# Design review: a minibinder for a GatB/Yqey family protein

An arginine stands out on this helical site, offering both a positive charge and a long aliphatic stem beside a patch of leucine and methionine. The target is a GatB/Yqey family protein from Elusimicrobiota, and the binder is a 64-residue helical minibinder. All structures and binding outcomes here are computed, and none has been checked by experiment.

Target sequence: MINKLKEDLKIYMKAQDIEKLNVVRGILNEINIRDMKNIKITDDEILKVLRSELKKRKESIESFEKGGRQDLIDKEKREIDVINKYLPSEITDDDLFAKVKAAADASADKSFGVVMKAAIAALNGAADGKRISAAVKKVLENK

Starting binder: GERIRFSGEDLDRIMLGIYKVASSPEEAERFAERAERLIRRLSGDEEVAASFASFAADLVELMR

Each variant is built on and compared with the template, the best design up to that point.

## 1. Arg13Phe, Ser51Asn, Phe55Asn

On binder helix 1, Arg13 rests against target Ile18. On helix 3, Ser51 hydrogen-bonds to target Asn29, and Phe55 covers target Leu9, Met13, Leu21 and Arg25. Predicted binding strength for this variant seems far lower than for the template. No reliable pose emerges. Stripping the ring from a hydrophobic patch is a plausible cause, though it is not isolated.

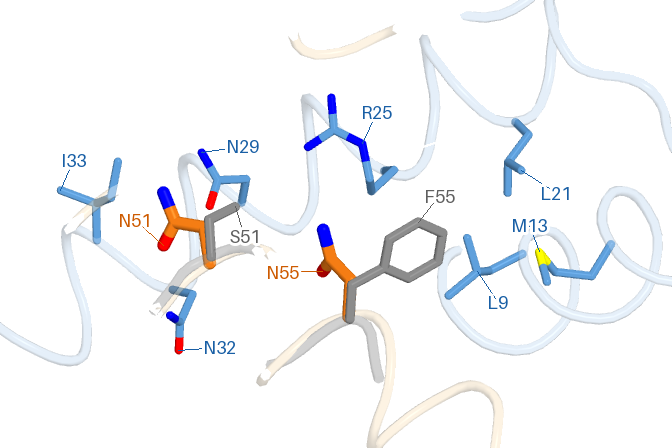
Phe55Asn and Ser51Asn laid onto the template's pose near target Met13, Arg25 and Asn29, with old side chains gray, new ones orange and target residues blue. Each close-up shows one of several predicted models, with close polar atoms joined by dashes; the text counts only contacts that most of the models share.

## 2. Glu9Lys, Phe55Leu, Leu62Tyr

Alongside Phe55, this changes binder Glu9, which grazes target Ile18 and Asn22, and binder Leu62, which lies against target Lys10 and Met13. Incorporating these substitutions is expected to reduce affinity sharply. The binder's placement becomes uncertain. Leucine keeps position 55 hydrophobic but may cover too little surface.

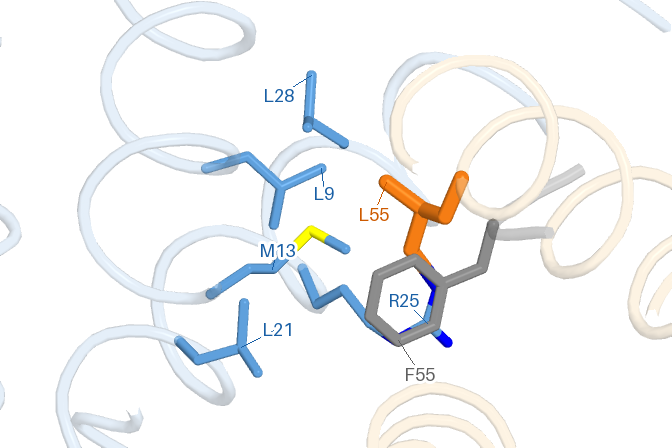
Phe55Leu beside target Leu9, Met13, Leu21 and Arg25.

## 3. Leu16Asn, Tyr19Leu, Ser54Thr

Binder Leu16 contacts target Met13, Gln16, Ile18 and Leu21; binder Tyr19 meets target Met13 and Lys14; binder Ser54 brushes target Asn32. In predicted binding, these substitutions make the binder far inferior to the template. There is no dependable pose, perhaps because helix 1 loses nonpolar cover around target Met13.

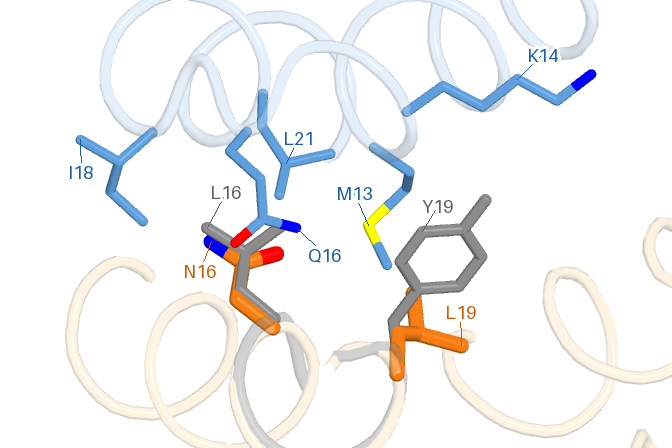
Leu16Asn and Tyr19Leu laid onto the template's pose near target Met13, Lys14 and Ile18.

## 4. Met15Ala, Phe31Gln, Phe55Tyr

Binder Met15 skims target Met13, binder Phe31 on helix 2 has no lasting target contact, and Phe55 occupies the hydrophobic patch. Modelled binding seems weaker than for the template. The complex is poorly defined. A hydroxyl may be costly to bury in the patch, or the other substitutions may loosen the binder's fold.

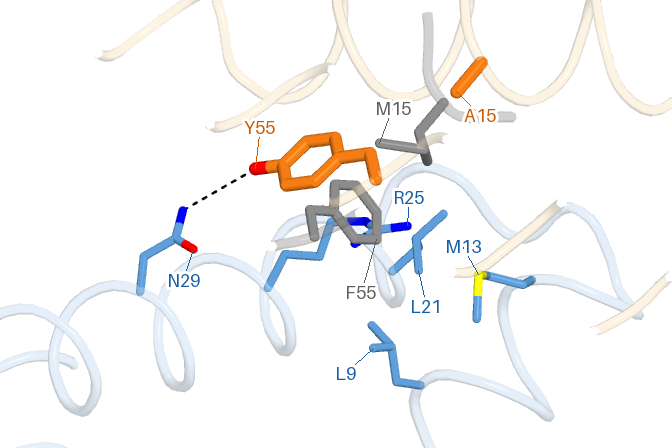
Phe55Tyr and Met15Ala with target Leu9, Met13 and Arg25.

## 5. Phe55Lys, Leu62Tyr

Binder Phe55 and Leu62 both reach target Met13 from helix 3. Incorporating this pair is predicted to cut affinity heavily. No clear binding mode remains. Lysine likely suits neither the nonpolar patch nor the charge of target Arg25, although the tyrosine may contribute.

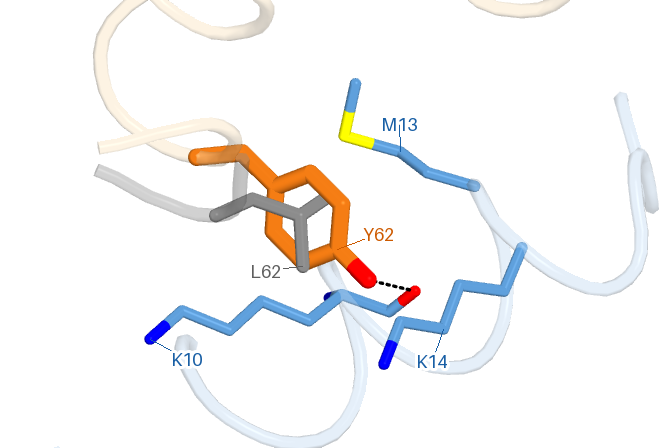
Leu62Tyr near target Lys10, Met13 and Lys14.

## 6. Asp12Glu, Arg13Lys

Binder Asp12 sits against target Leu21, hydrogen-bonds to target Asn22 and forms a salt bridge with target Arg25. Binder Arg13 touches target Ile18. In computed binding, the pair leaves the binder much inferior to the template. It cannot be placed reliably. Both charges are preserved, which points to side-chain length or shape.

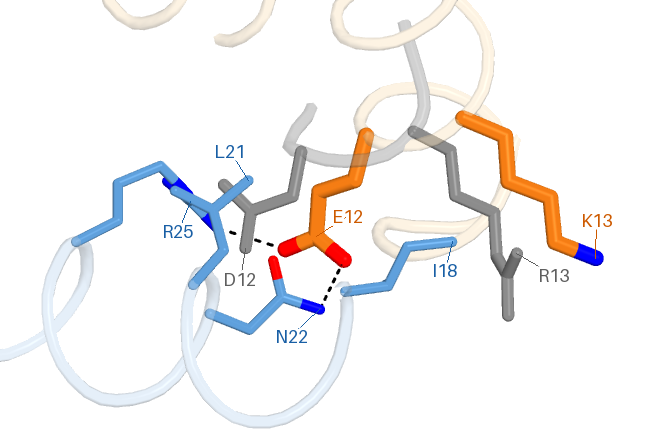
Asp12Glu and Arg13Lys with target Ile18, Asn22 and Arg25.

## 7. Asp12Ser, Leu62Phe

These replace the binder aspartate paired with target Arg25 and the leucine lying on target Lys10 and Met13. Predicted binding strength seems higher than for the template, and both substitutions carry forward.

Binder Ser12 keeps the hydrogen bond to target Asn22 and touches target Ile18, while binder Phe62 rests on target Lys10. Binder Glu9 gains a backbone hydrogen bond to target Asn22, and binder Leu16 loses target Ile18 and Leu21. A compact residue at position 12 may matter more than its salt bridge, but the new ring could equally supply the gain.

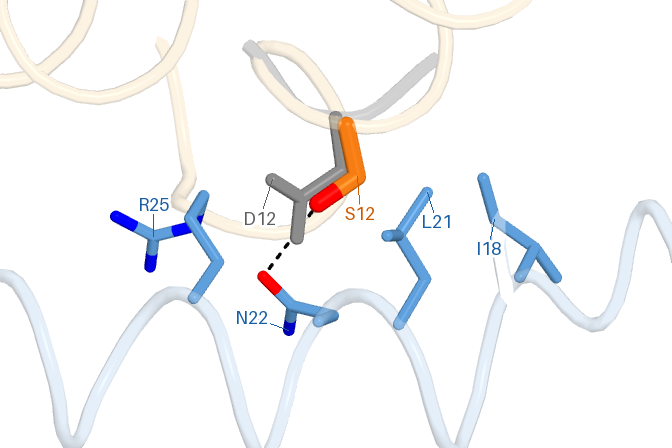
Asp12Ser among target Ile18, Leu21, Asn22 and Arg25.

## 8. Ser51Val, Phe55Tyr, Leu59Asp

Binder Ser51 now hydrogen-bonds to target Arg25 and Asn29. Binder Phe55 contacts target Leu9, Leu21 and Arg25, and binder Leu59 meets target Leu9 and Met13. Incorporating these substitutions is expected to lower affinity greatly. No trustworthy pose results. Valine cannot make serine's side-chain hydrogen bonds, and aspartate probably fares badly against nonpolar neighbours.

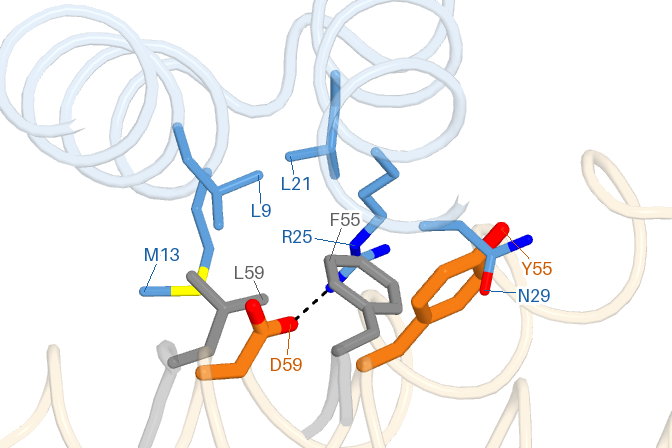
Phe55Tyr and Leu59Asp facing target Leu9, Met13 and Leu21.

## 9. Glu9Tyr, Leu16Ile

Binder Glu9 has a backbone hydrogen bond to target Asn22, and binder Leu16 touches target Met13 and Gln16. In modelled binding, these substitutions make the binder inferior to the template.

The pose changes. Binder Tyr9 lies against target Lys56, Arg57 and Glu76, with hydrogen bonds to target Ser60 and Glu76 and a backbone one to target Glu53. Binder Ile16 meets target Asn22. This arrangement presumably fails to make up for the one it replaces.

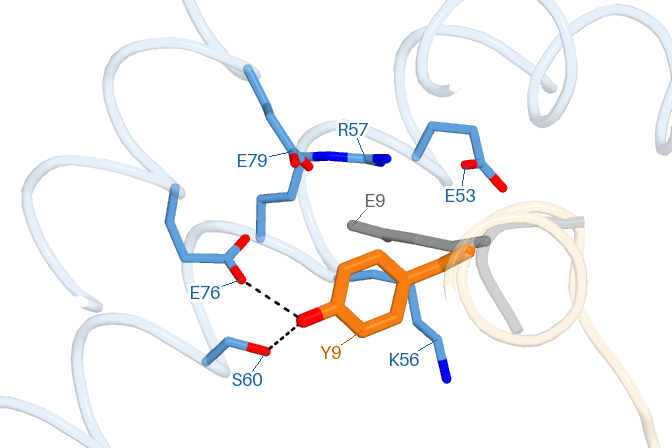
Glu9Tyr near target Lys56, Arg57, Ser60 and Glu76, with the template laid onto the variant's pose.

## 10. Leu59Gln, Phe62Leu

Binder Leu59 contacts target Leu9 and Met13, and binder Phe62 contacts target Lys10. Computed binding seems far weaker than for the template. The docking is uncertain. Since earlier designs dock with leucine at position 62, the polar glutamine is the likelier cause.

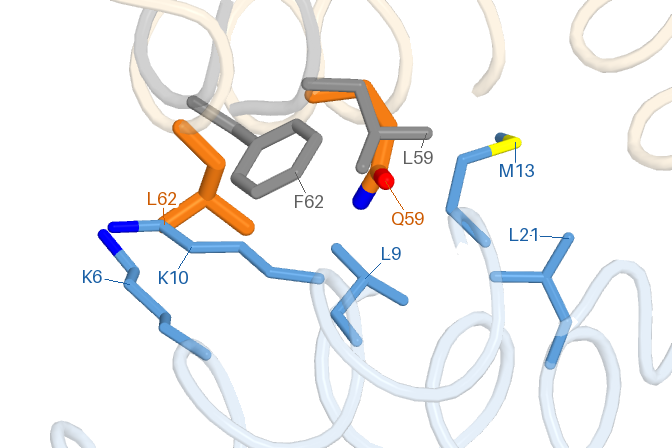
Phe62Leu and Leu59Gln laid onto the template's pose near target Leu9, Lys10 and Met13.

## 11. Leu11Trp, Lys20His, Phe62Glu

Binder Leu11 grazes target Arg25, while binder Lys20 and Phe62 lean on target Gln16 and Lys10, respectively. Incorporating all three substitutions is predicted to reduce affinity steeply. Without a credible pose the cause is unclear, though tryptophan's bulk and the lost ring at position 62 are candidates.

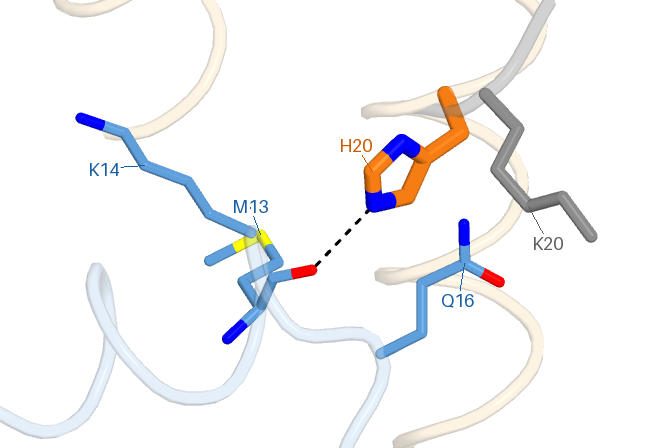
Lys20His beside target Met13, Lys14 and Gln16.

## 12. Glu33Arg, Asp58Leu

Binder Glu33 on helix 2 makes no persistent target contact, and Asp58 on helix 3 forms a salt bridge with target Lys6. In predicted binding, the pair makes the binder superior to the template, and both are kept.

Binder Leu58 nestles against target Lys6 and Leu9, while Arg33 stays out of steady contact. Binder Glu9 gains a salt bridge to target Lys75 and packing against target Asn22, and binder Leu16 regains target Ile18. The backbone hydrogen bonds from binder Gly8 and Glu9 to target Arg25 and Asn22 disappear. Wider hydrophobic cover plausibly explains the gain, though neither substitution is tested alone.

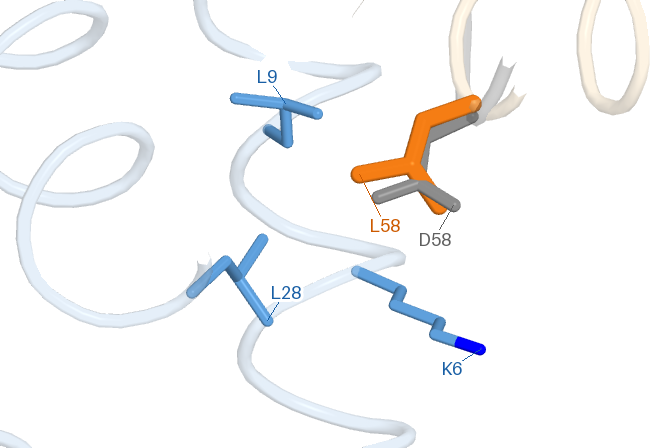
Asp58Leu with target Lys6, Leu9 and Leu28.

## 13. Ser12Glu, Leu16Tyr

Binder Ser12 touches target Leu21 and hydrogen-bonds to target Asn22; binder Leu16 meets target Met13, Gln16 and Ile18. Modelled binding strength seems much lower than for the template. No settled pose appears. Both replacements are larger and may crowd helix 1 off the target.

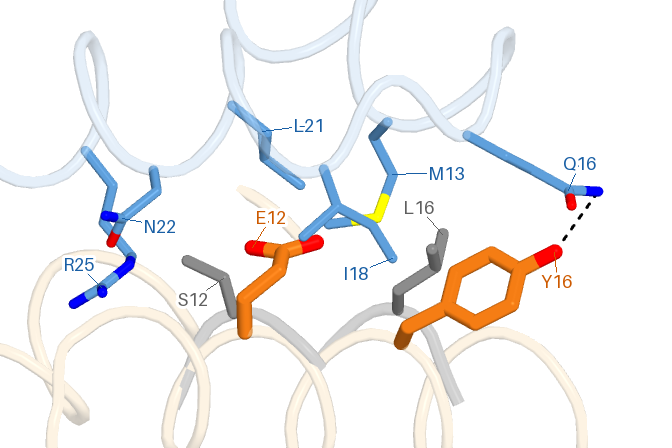
Ser12Glu and Leu16Tyr near target Met13, Ile18 and Asn22.

## 14. Glu9Lys, Ser51Gly, Phe62Met

Binder Glu9 pairs with target Lys75, Ser51 hydrogen-bonds to target Arg25 and Asn29, and Phe62 lies on target Lys10. Incorporating these substitutions is expected to reduce affinity.

Binder Lys9 makes a backbone hydrogen bond to target Asn22, Gly51 only skims target Asn29, and Met62 spans target Lys10, Met13 and Lys14. Binder Gly8 recovers its bond to target Arg25, and binder Met15 settles against target Met13. The lost salt bridge and serine hydrogen bonds may outweigh these additions.

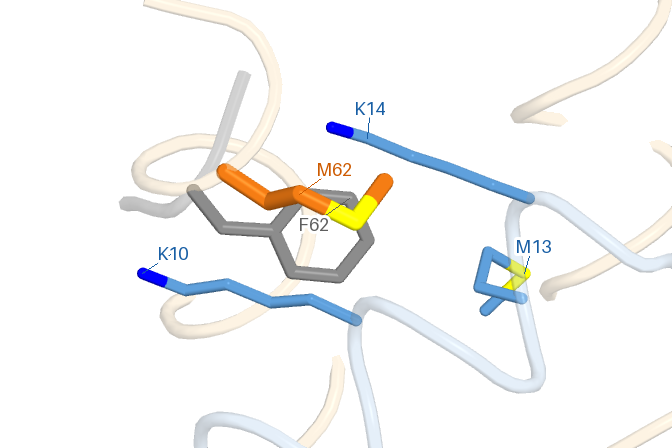
Phe62Met beside target Lys10, Met13 and Lys14.

## 15. Gly8Ala, Leu58Phe, Phe62His

Binder Gly8 brushes target Asn22 and Arg25, Leu58 contacts target Lys6 and Leu9, and Phe62 meets target Lys10. In computed binding, these substitutions leave the binder far inferior to the template. Its position is unresolved. Added bulk at positions 8 and 58, or a more polar ring at 62, could be responsible.

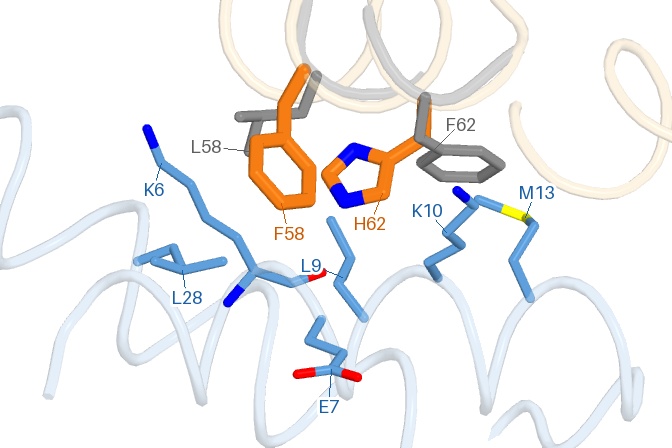
Leu58Phe and Phe62His laid onto the template's pose near target Lys6, Leu9 and Lys10.

## 16. Glu9Leu, Ser12Ile

Binder Glu9 and Ser12 both contact target Asn22, and also reach target Lys75 and Leu21, respectively. Predicted binding seems far weaker than for the template. No convincing complex forms. Leucine cannot keep the salt bridge, and branched isoleucine may be too large for position 12.

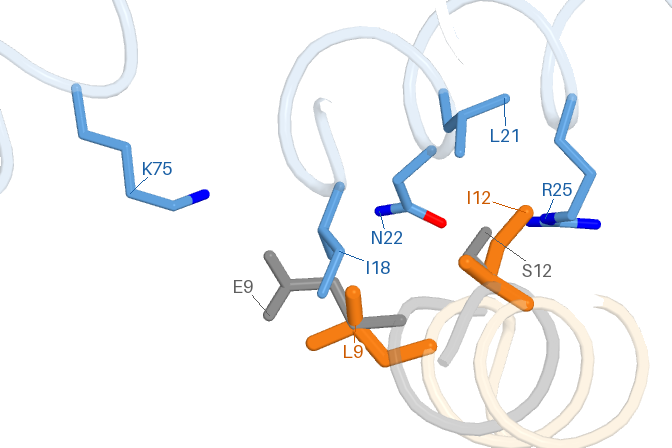
Ser12Ile and Glu9Leu with target Leu21, Asn22 and Lys75.

## 17. Ser7Thr, Ser12Ala, Ser51Asp

Binder Ser7 lies in a loop without steady target contact. Ser12 hydrogen-bonds to target Asn22, and Ser51 to target Arg25 and Asn29. Incorporating these substitutions is predicted to boost affinity, and all three enter the template.

Binder Ala12 fits against target Leu21 and Asn22 without the hydrogen bond. Binder Asp51 forms a salt bridge with target Arg25 while packing against and hydrogen-bonding to target Asn29. Thr7 still has no steady contact, and binder Glu9 gains target Ile18 but nears the like charge of target Glu19. The new salt bridge and alanine's compact fit are both plausible contributors.

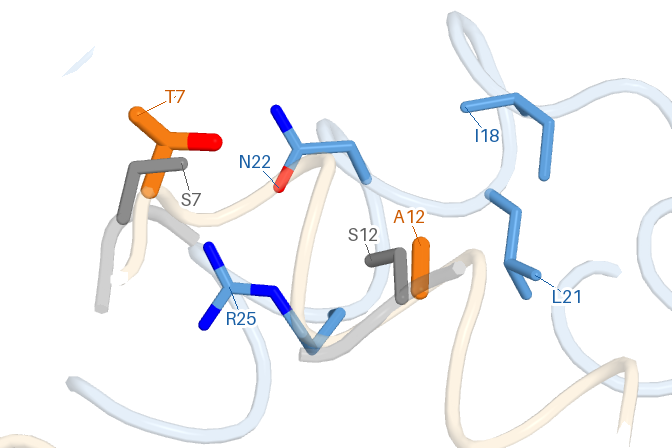
Ser12Ala and Ser7Thr, shown with target Leu21, Asn22 and Arg25.

## 18. Leu11Val, Arg13Asp

Binder Leu11 grazes target Arg25, and binder Arg13 rests on target Ile18. In modelled binding, the pair makes the binder far inferior to the template. The replacements keep those contacts, though binder Asp51 loses its hydrogen bond to target Asn29. The contacts hardly explain so large a drop. Repulsion from the acidic residues flanking target Ile18 is one possibility.

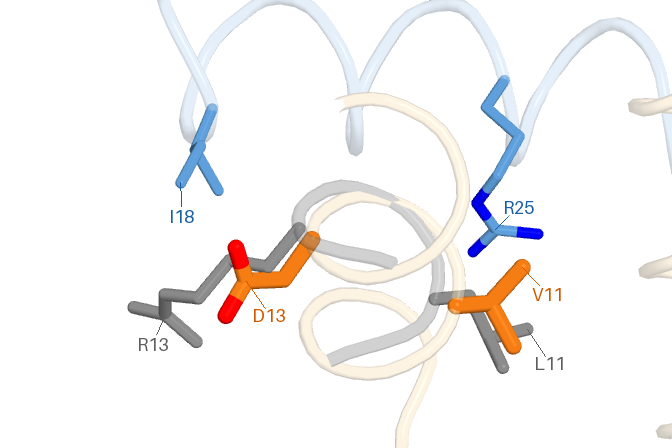
Arg13Asp and Leu11Val beside target Ile18 and Arg25.

## The resulting design and what the target wants

Variant 17 is the best design, with far stronger predicted binding than the start and a confidently modelled interface. It carries Ser7Thr, Asp12Ala, Glu33Arg, Ser51Asp, Asp58Leu and Leu62Phe.

Final binder: GERIRFTGEDLARIMLGIYKVASSPEEAERFARRAERLIRRLSGDEEVAADFASFAALLVEFMR

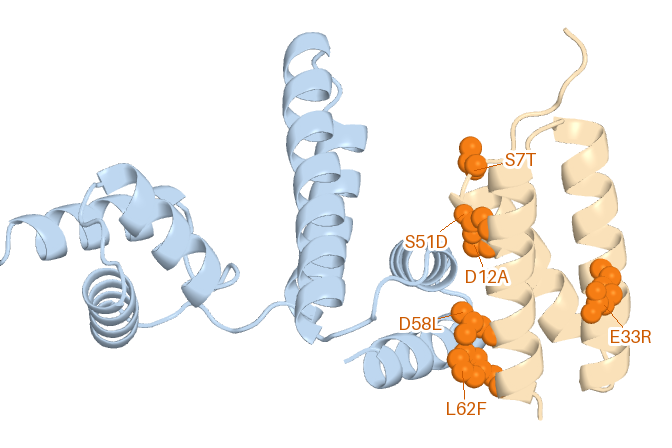
The final complex, with the target pale blue, the binder pale orange and side chains that differ from the start as orange spheres.

Because substitutions always come in groups, preferences at single positions are inferences. The predictions favor a hydrophobic face on binder helix 3: Phe55 over target Leu9, Met13, Leu21 and Arg25; Leu58 against target Lys6, Leu9 and Leu28; a nonpolar residue at 59; and Phe62 on target Lys10. Beside this face, they favor Asp51 engaging target Arg25 and Asn29.

On helix 1, they favor a small residue at position 12 against target Leu21 and Asn22, with binder Leu16 and Tyr19 around target Met13. They also favor keeping binder Arg13 on target Ile18 and binder Glu9 paired with target Lys75, despite nearby target Glu19 and Glu79.

The predictions argue against replacing binder Phe55, placing glutamate or isoleucine at 12, making 16 or 59 polar, or removing hydrogen bonding at 51. The starting salt bridges at binder positions 12 and 58 appear expendable.